# Substitutions in a nanobody against an acyl carrier protein

The target was an acyl carrier protein from *Hymenobacter terrenus*, a member of a family that carries growing acyl chains between enzymes.

Target sequence: MTSATAFAPRSLQQQVLRIIGQRKSLRVRSLRLNLRLTQLYFDLLDVVDIILELESCFHITIPDDVPFVTLGDFVNYVATHTTPPAKR

Starting nanobody: QVQLQESGGGLVQPGGSLRLSCAASGSLSSLLVMGWYRQTPGNQRELVATITRSGRISYADSLKGRFTISRENAENTVYLQMNSLKPEDTAIYYCKYAQAVDPMSYLSYWGQGTQVTVSS

Modelled complex:
Amino acid sequence: MTSATAFAPRSLQQQVLRIIGQRKSLRVRSLRLNLRLTQLYFDLLDVVDIILELESCFHITIPDDVPFVTLGDFVNYVATHTTPPAKR
Amino acid sequence: QVQLQESGGGLVQPGGSLRLSCAASGSLSSLLVMGWYRQTPGNQRELVATITRSGRISYADSLKGRFTISRENAENTVYLQMNSLKPEDTAIYYCKYAQAVDPMSYLSYWGQGTQVTVSS
């Protein structure tokens, strides 16, 4: 379980979870941050698909050495590597 | 050890077209994704277009349908057709090739880059 999503906006979290859920046709409301990728039967290609979509949507480049284990890991990475929404 | 052979860049007028190609060779294993990223000075590389082993395609939102990626599976070759080019498309375009090295890990390889310049 990841508790480190404290400063992720709800819309960012929901968008990341939507991208993840699309791989298995799952709705965001059925996804919890502590779910492991293995519990959802994601393989390496699924992980790469998620990473590429996140790079496209959030305009970031994700290195290939980031350990993604839970759904929260994706949310945390995006939240900490994306320019925060305009504070103004 | 993977080698990437890029081609197709150059100077083109606004509104013109270019076709980039990239072929992977060497110690190839299970392909995961091939594609193109681009970079301008002072900025990180940004995704332009990628295609995965399963055929899933991702484009940068900013392309507005002007670029098309395709792949020839048997040749480990990817193409980027770039139409209606604009000066803001000027960048170094890098080929990316990623392959599985273990059941749960992969490595990404990058080409040397090819310059695309859109200028009158």

The site centred on a target helix bearing hydrophobic L44, L45, V48, I51 and L52 among acidic D49, E53 and E55, followed by a loop containing D64. Numbering is sequential along each chain, not by an antibody scheme.

All structures and binding outcomes here were predicted by computer, and none came from an experiment. Each mutant was built on and compared with the template, the best design up to that point. Substitutions are always in the nanobody.

## L31F and S58I

L31 in CDR1 had no consistent target contact, and S58 in CDR2 only grazed target L52. Predicted affinity rose, and both substitutions entered the template. F31 made no lasting contact either, while I58 settled against L52. That hydrophobic pairing is the likelier explanation, though it was not tested alone.

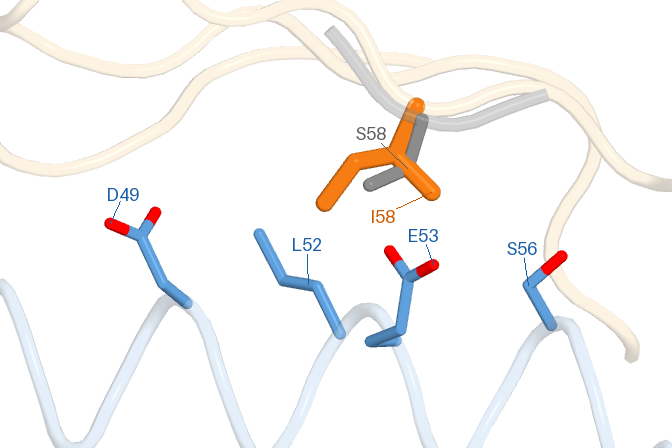
S58I beside target D49, L52, E53 and S56, with the old side chain gray, the new one orange and the target's residues blue. Each close-up shows one of several predicted models, with close polar atoms joined by dashes; a bond that most other predictions lack is treated as absent in the text.

## I58Y and Y59W

I58 rested on target L52, and its neighbour Y59 made a backbone hydrogen bond to target S56. Predicted affinity was essentially unchanged, so the template stayed. W59 kept that bond, and Y58 covered target D49, L52 and E53, hydrogen-bonding to D49. Nanobody R56 lost its salt bridge with E53, which may have offset the gains.

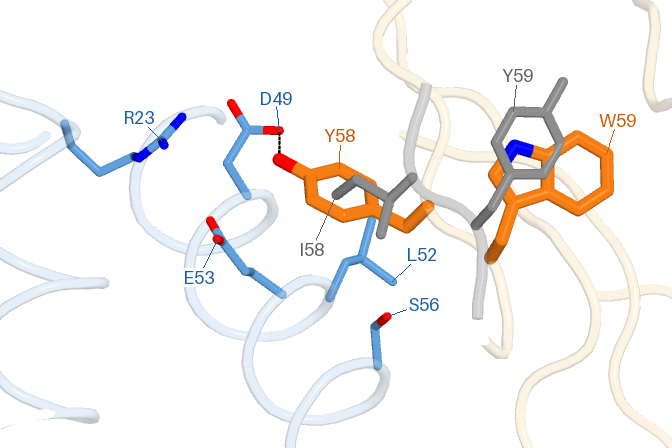
I58Y and Y59W with target R23, D49, L52, E53 and S56.

## S108K

S108 in CDR3 hydrogen-bonded to target D64 through both backbone and side chain. The calculation strongly disfavored this mutant and found no reliable binding arrangement. Lysine beside aspartate looks attractive by charge, but the long side chain probably could not fit where serine did.

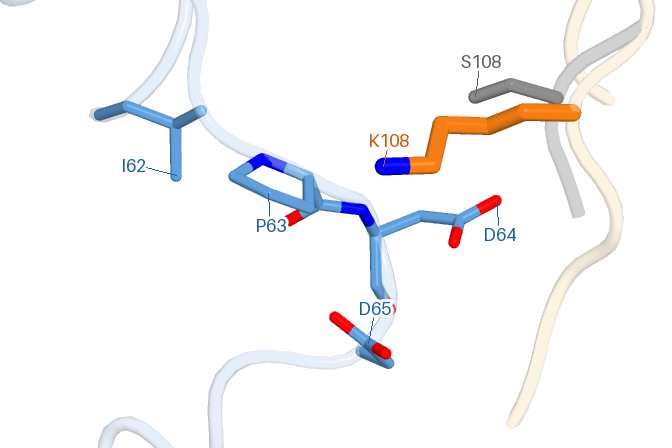
S108K laid onto the earlier design's pose, near target I62, P63, D64 and D65.

## Y106R

Y106 in CDR3 lay against target L44, V48 and D64. The mutant was predicted to bind more tightly and became the template. R106 still touched L44 and D64 and added a salt bridge with D64. Arginine probably suited this boundary because its hydrocarbon stem can lie on a nonpolar surface while its charged tip reaches polar groups.

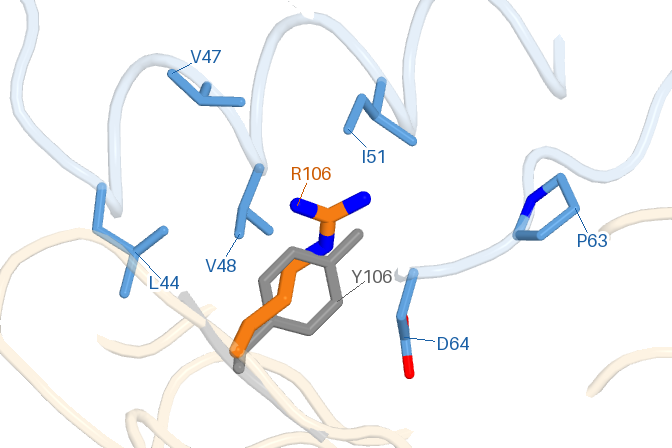
Y106R among target L44, V47, V48, I51, P63 and D64.

## S54D, A98I and M104W

S54 in CDR2 brushed target L45. In CDR3, A98 had no regular contact and M104 skimmed target F42 and L44. The calculation favored the trio, and all were carried forward.

D54 leaned on L45 despite the like charge of nearby target D49, while I98 and W104 lightly touched target V48 and L44, respectively. Nanobody L32 gained L45, and R106 reached target I51 and traded its salt bridge for a hydrogen bond to the D64 backbone. The benefit may have come from this wider settling, and no single substitution can be credited.

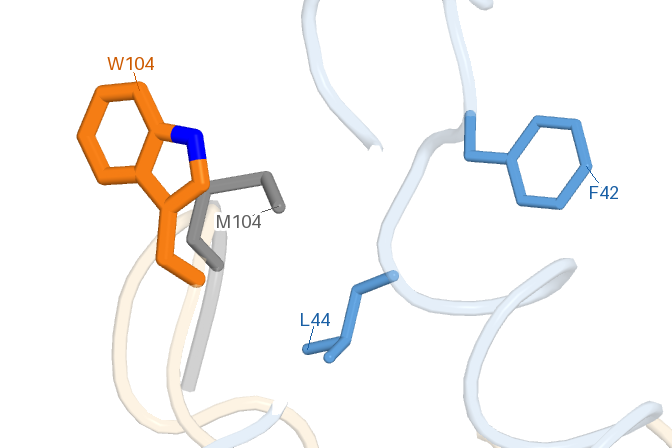
M104W near target F42 and L44.

## R106Y

R106 now lay against target I51 and D64 and hydrogen-bonded to the backbone of P63, D64 and V66. With tyrosine restored, predicted affinity fell. Y106 returned to L44, V48 and D64 without those bonds, and nanobody L32 lost target L45. Arginine's several donors, well suited to backbone carbonyls, were probably what tyrosine could not replace.

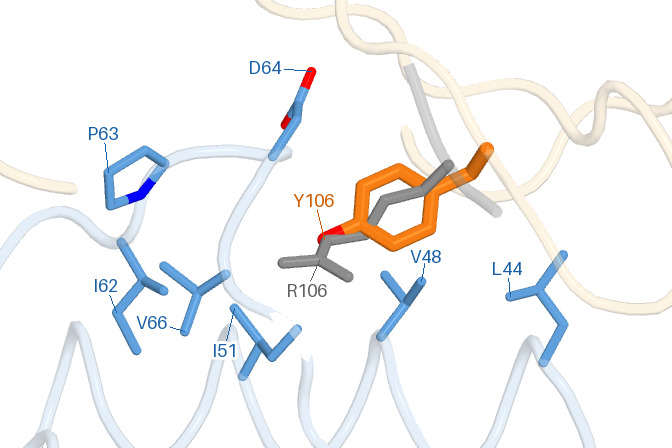
R106Y with target L44, V48, I51 and loop residues I62, P63, D64 and V66.

## R106A

The same arginine, bridging target I51 and the loop backbone, was shortened to alanine. Predicted affinity was far lower. A106 touched only target L44, and the nanobody also lost its R56 salt bridge to D49 and its S108 backbone bond to D64. Tyrosine had cost less, suggesting that bulk mattered here as well as hydrogen bonding.

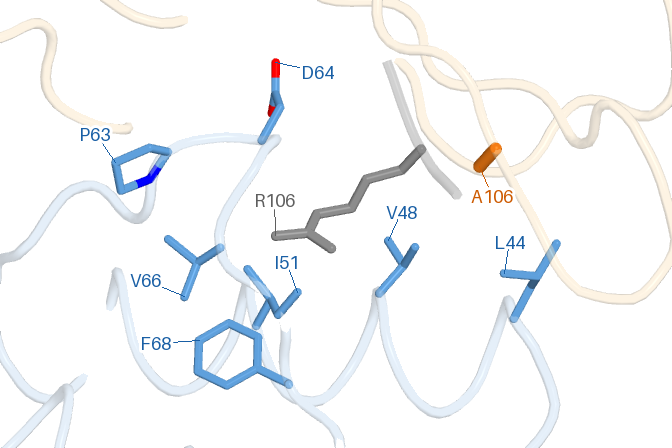
R106A with target L44, V48, I51, P63, D64, V66 and F68.

## L32I and R56Y

L32 in CDR1 covered target L44 and L45, while R56 in CDR2 formed a salt bridge with target D49, close to positively charged R23. Together the substitutions were expected to hurt binding. I32 contacted L44 and V48, Y56 hydrogen-bonded to target E53, and nanobody D54 came off L45. Either the lost salt bridge or the poorer cover of L45 could have been responsible.

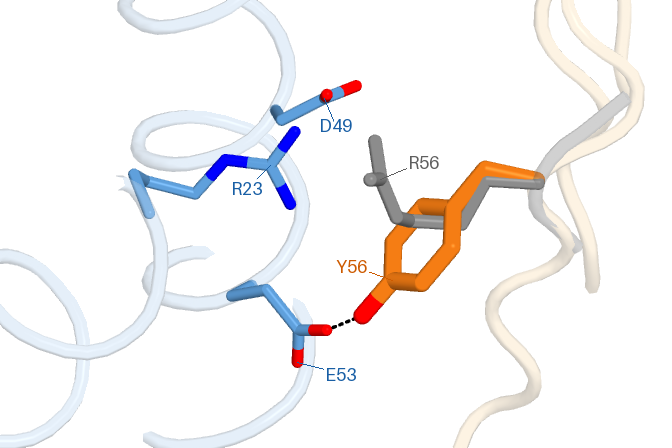
R56Y near target R23, D49 and E53.

## T52I and I58N

T52 in CDR2 made glancing contact with target L45, D49 and L52, and I58 sat against target L52 and E53. This mutant was predicted to bind much more weakly. I52 pressed on L45 and D49, while N58 kept only L52. Nanobody L32 lost L45, and R106 lost I51 and its bond to P63. Crowding at position 52, a polar group against the target's leucine, or both may have shifted the interface.

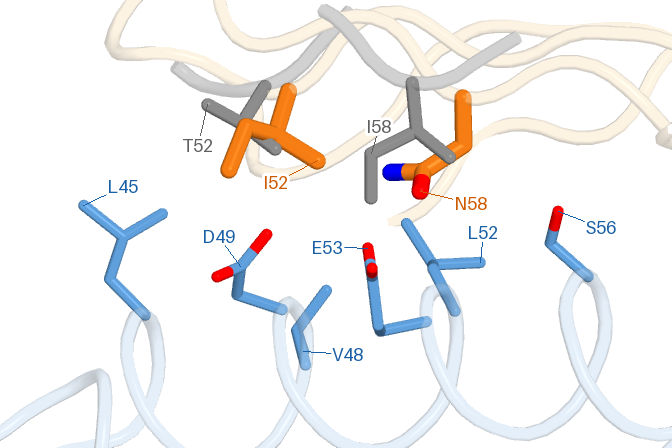
T52I and I58N with target L45, V48, D49, L52, E53 and S56.

## R53I

R53 in CDR2 only just reached target L45. The substitution made little difference to predicted affinity and was not kept. I53 made fuller contact with L45 as nanobody L32 lost it, so one hydrophobic contact apparently just replaced another.

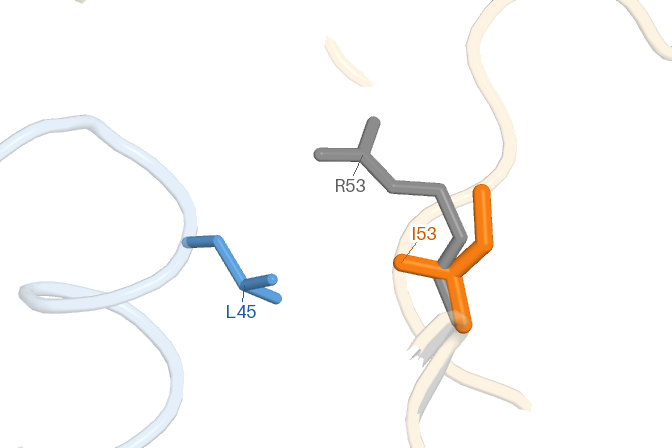
R53I beside target L45.

## S108H

Histidine replaced the serine that held target D64 through backbone and side chain. Predicted affinity was lower. H108 touched and hydrogen-bonded to D64, but the backbone bond disappeared. New contacts formed, including a salt bridge from nanobody K96 to D64, while nanobody L32, L47 and R106 lost target L44, L52 and I51, respectively. As with lysine, extra bulk probably disturbed the fit.

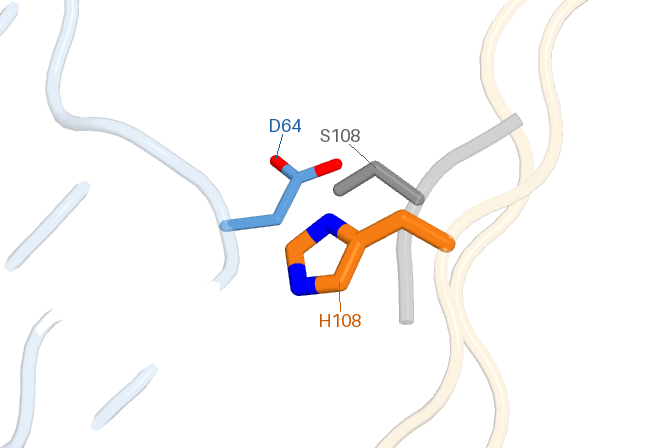
S108H beside target D64.

## I58T and L107K

I58 lay across target L52 and E53, and L107 in CDR3 grazed target D64. The pair was disfavored by the calculation. T58 only skimmed L52, E53 and S56, and K107 formed no salt bridge with D64. Reduced cover of L52 is a plausible cause, although the lysine may have contributed.

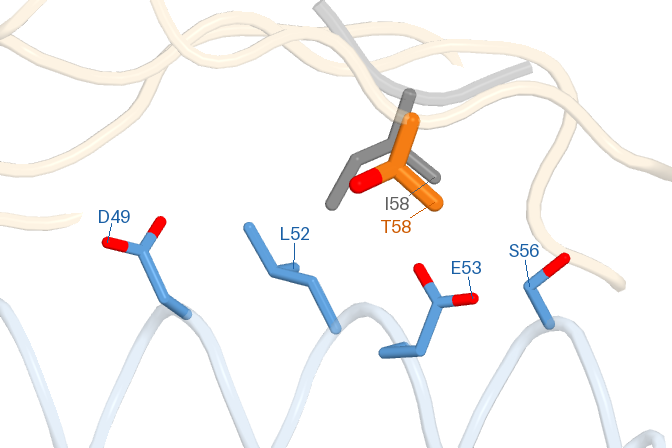
I58T with target D49, L52, E53 and S56.

## L32G

This substitution removed the side chain lying over target L44 and L45. Predicted affinity fell sharply, and no dependable complex emerged. Glycine probably left the hydrophobic patch uncovered and may also have loosened CDR1.

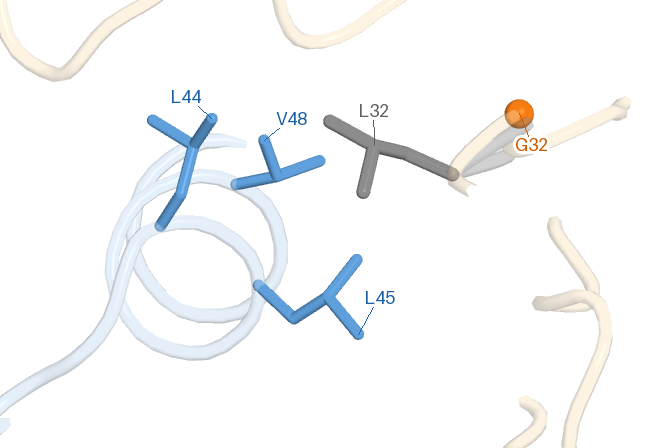
L32G near target L44, L45 and V48.

## R56P, R106A and S108G

R56 paired with target D49, R106 contacted target I51 and the loop backbone, and S108 held target D64. The combination was expected to hurt binding badly. P56 had no persistent contact, A106 scarcely reached target L44, and G108 kept only the backbone bond. R106A alone had been very costly, so little can be inferred about the other two.

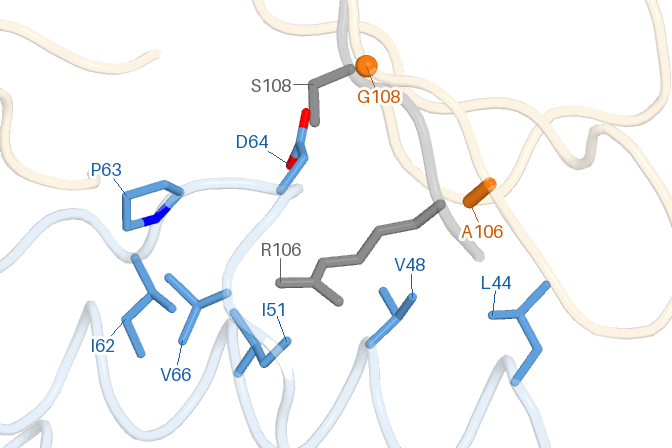
R106A and S108G with target L44, V48, I51, I62, P63, D64 and V66.

## D54G, R56E and S108R

D54 rested on target L45, R56 paired with target D49, and S108 bonded to target D64. Predicted affinity was much lower, and the mutant could not be placed convincingly on the target. E56 would bring negative charge toward D49 and E53, and R108 would repeat the bulk of lysine, but the effects could not be separated.

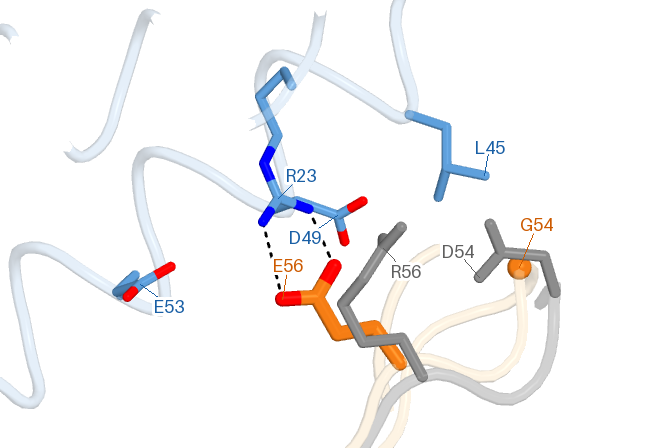
D54G and R56E near target R23, L45, D49 and E53.

## T52S and P103E

T52 lightly touched target L45, D49 and L52, and P103 in CDR3 brushed target L44. Predicted affinity rose, and both substitutions were kept. S52 and E103 made only marginal contacts, which do not explain the gain. Nanobody I98 closed onto target V48 and W104 onto target D43, while R106 lost its bond to the D64 backbone. The benefit may therefore have been indirect.

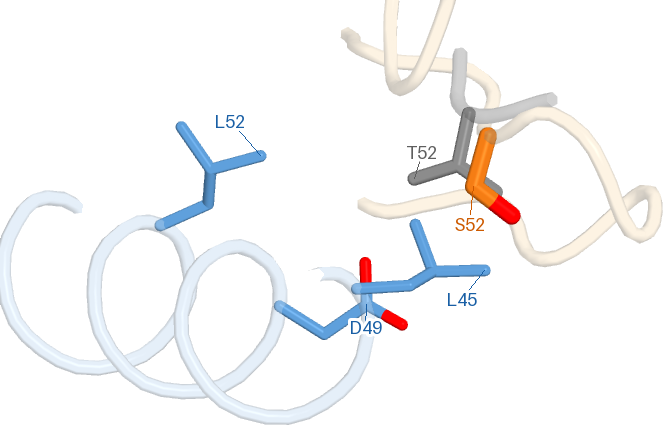
T52S beside target L45, D49 and L52.

## The resulting design

That last mutant was the best overall, with a confidently modelled interface and far higher predicted affinity than the start. It carried L31F, T52S, S54D, S58I, A98I, P103E, M104W and Y106R.

Final nanobody: QVQLQESGGGLVQPGGSLRLSCAASGSLSSFLVMGWYRQTPGNQRELVATISRDGRIIYADSLKGRFTISRENAENTVYLQMNSLKPEDTAIYYCKYIQAVDEWSRLSYWGQGTQVTVSS

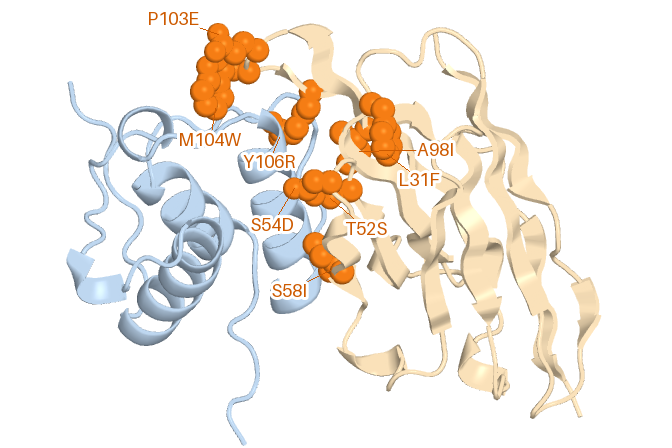
The final complex, with the target pale blue, the nanobody pale orange and side chains that differ from the start as orange spheres.

## What this target wants from a binder

The predictions favor hydrophobic cover along the target helix: nanobody L32 over L44 and L45, V33 and I98 over V48, and L47, T50 and I58 around L52. Nanobody Y37 hydrogen-bonded to target E55, and W104 extended the interface to target L37, T38, D43 and V47, though neither was tested alone.

At the target's loop, the predictions favor arginine at nanobody position 106, reaching across I51 to the backbone of P63 and V66, and a small serine at 108 bonding to D64. Less certainly, because these substitutions came in combinations, they favor a small residue at 52, arginine at 56 and a sizeable hydrophobic residue at 58.

They disfavor stripping the side chain at 32 or 106 and enlarging the one at 108. Although the site is acidic, added positive charge was expected to help only where the side chain also appeared to fit.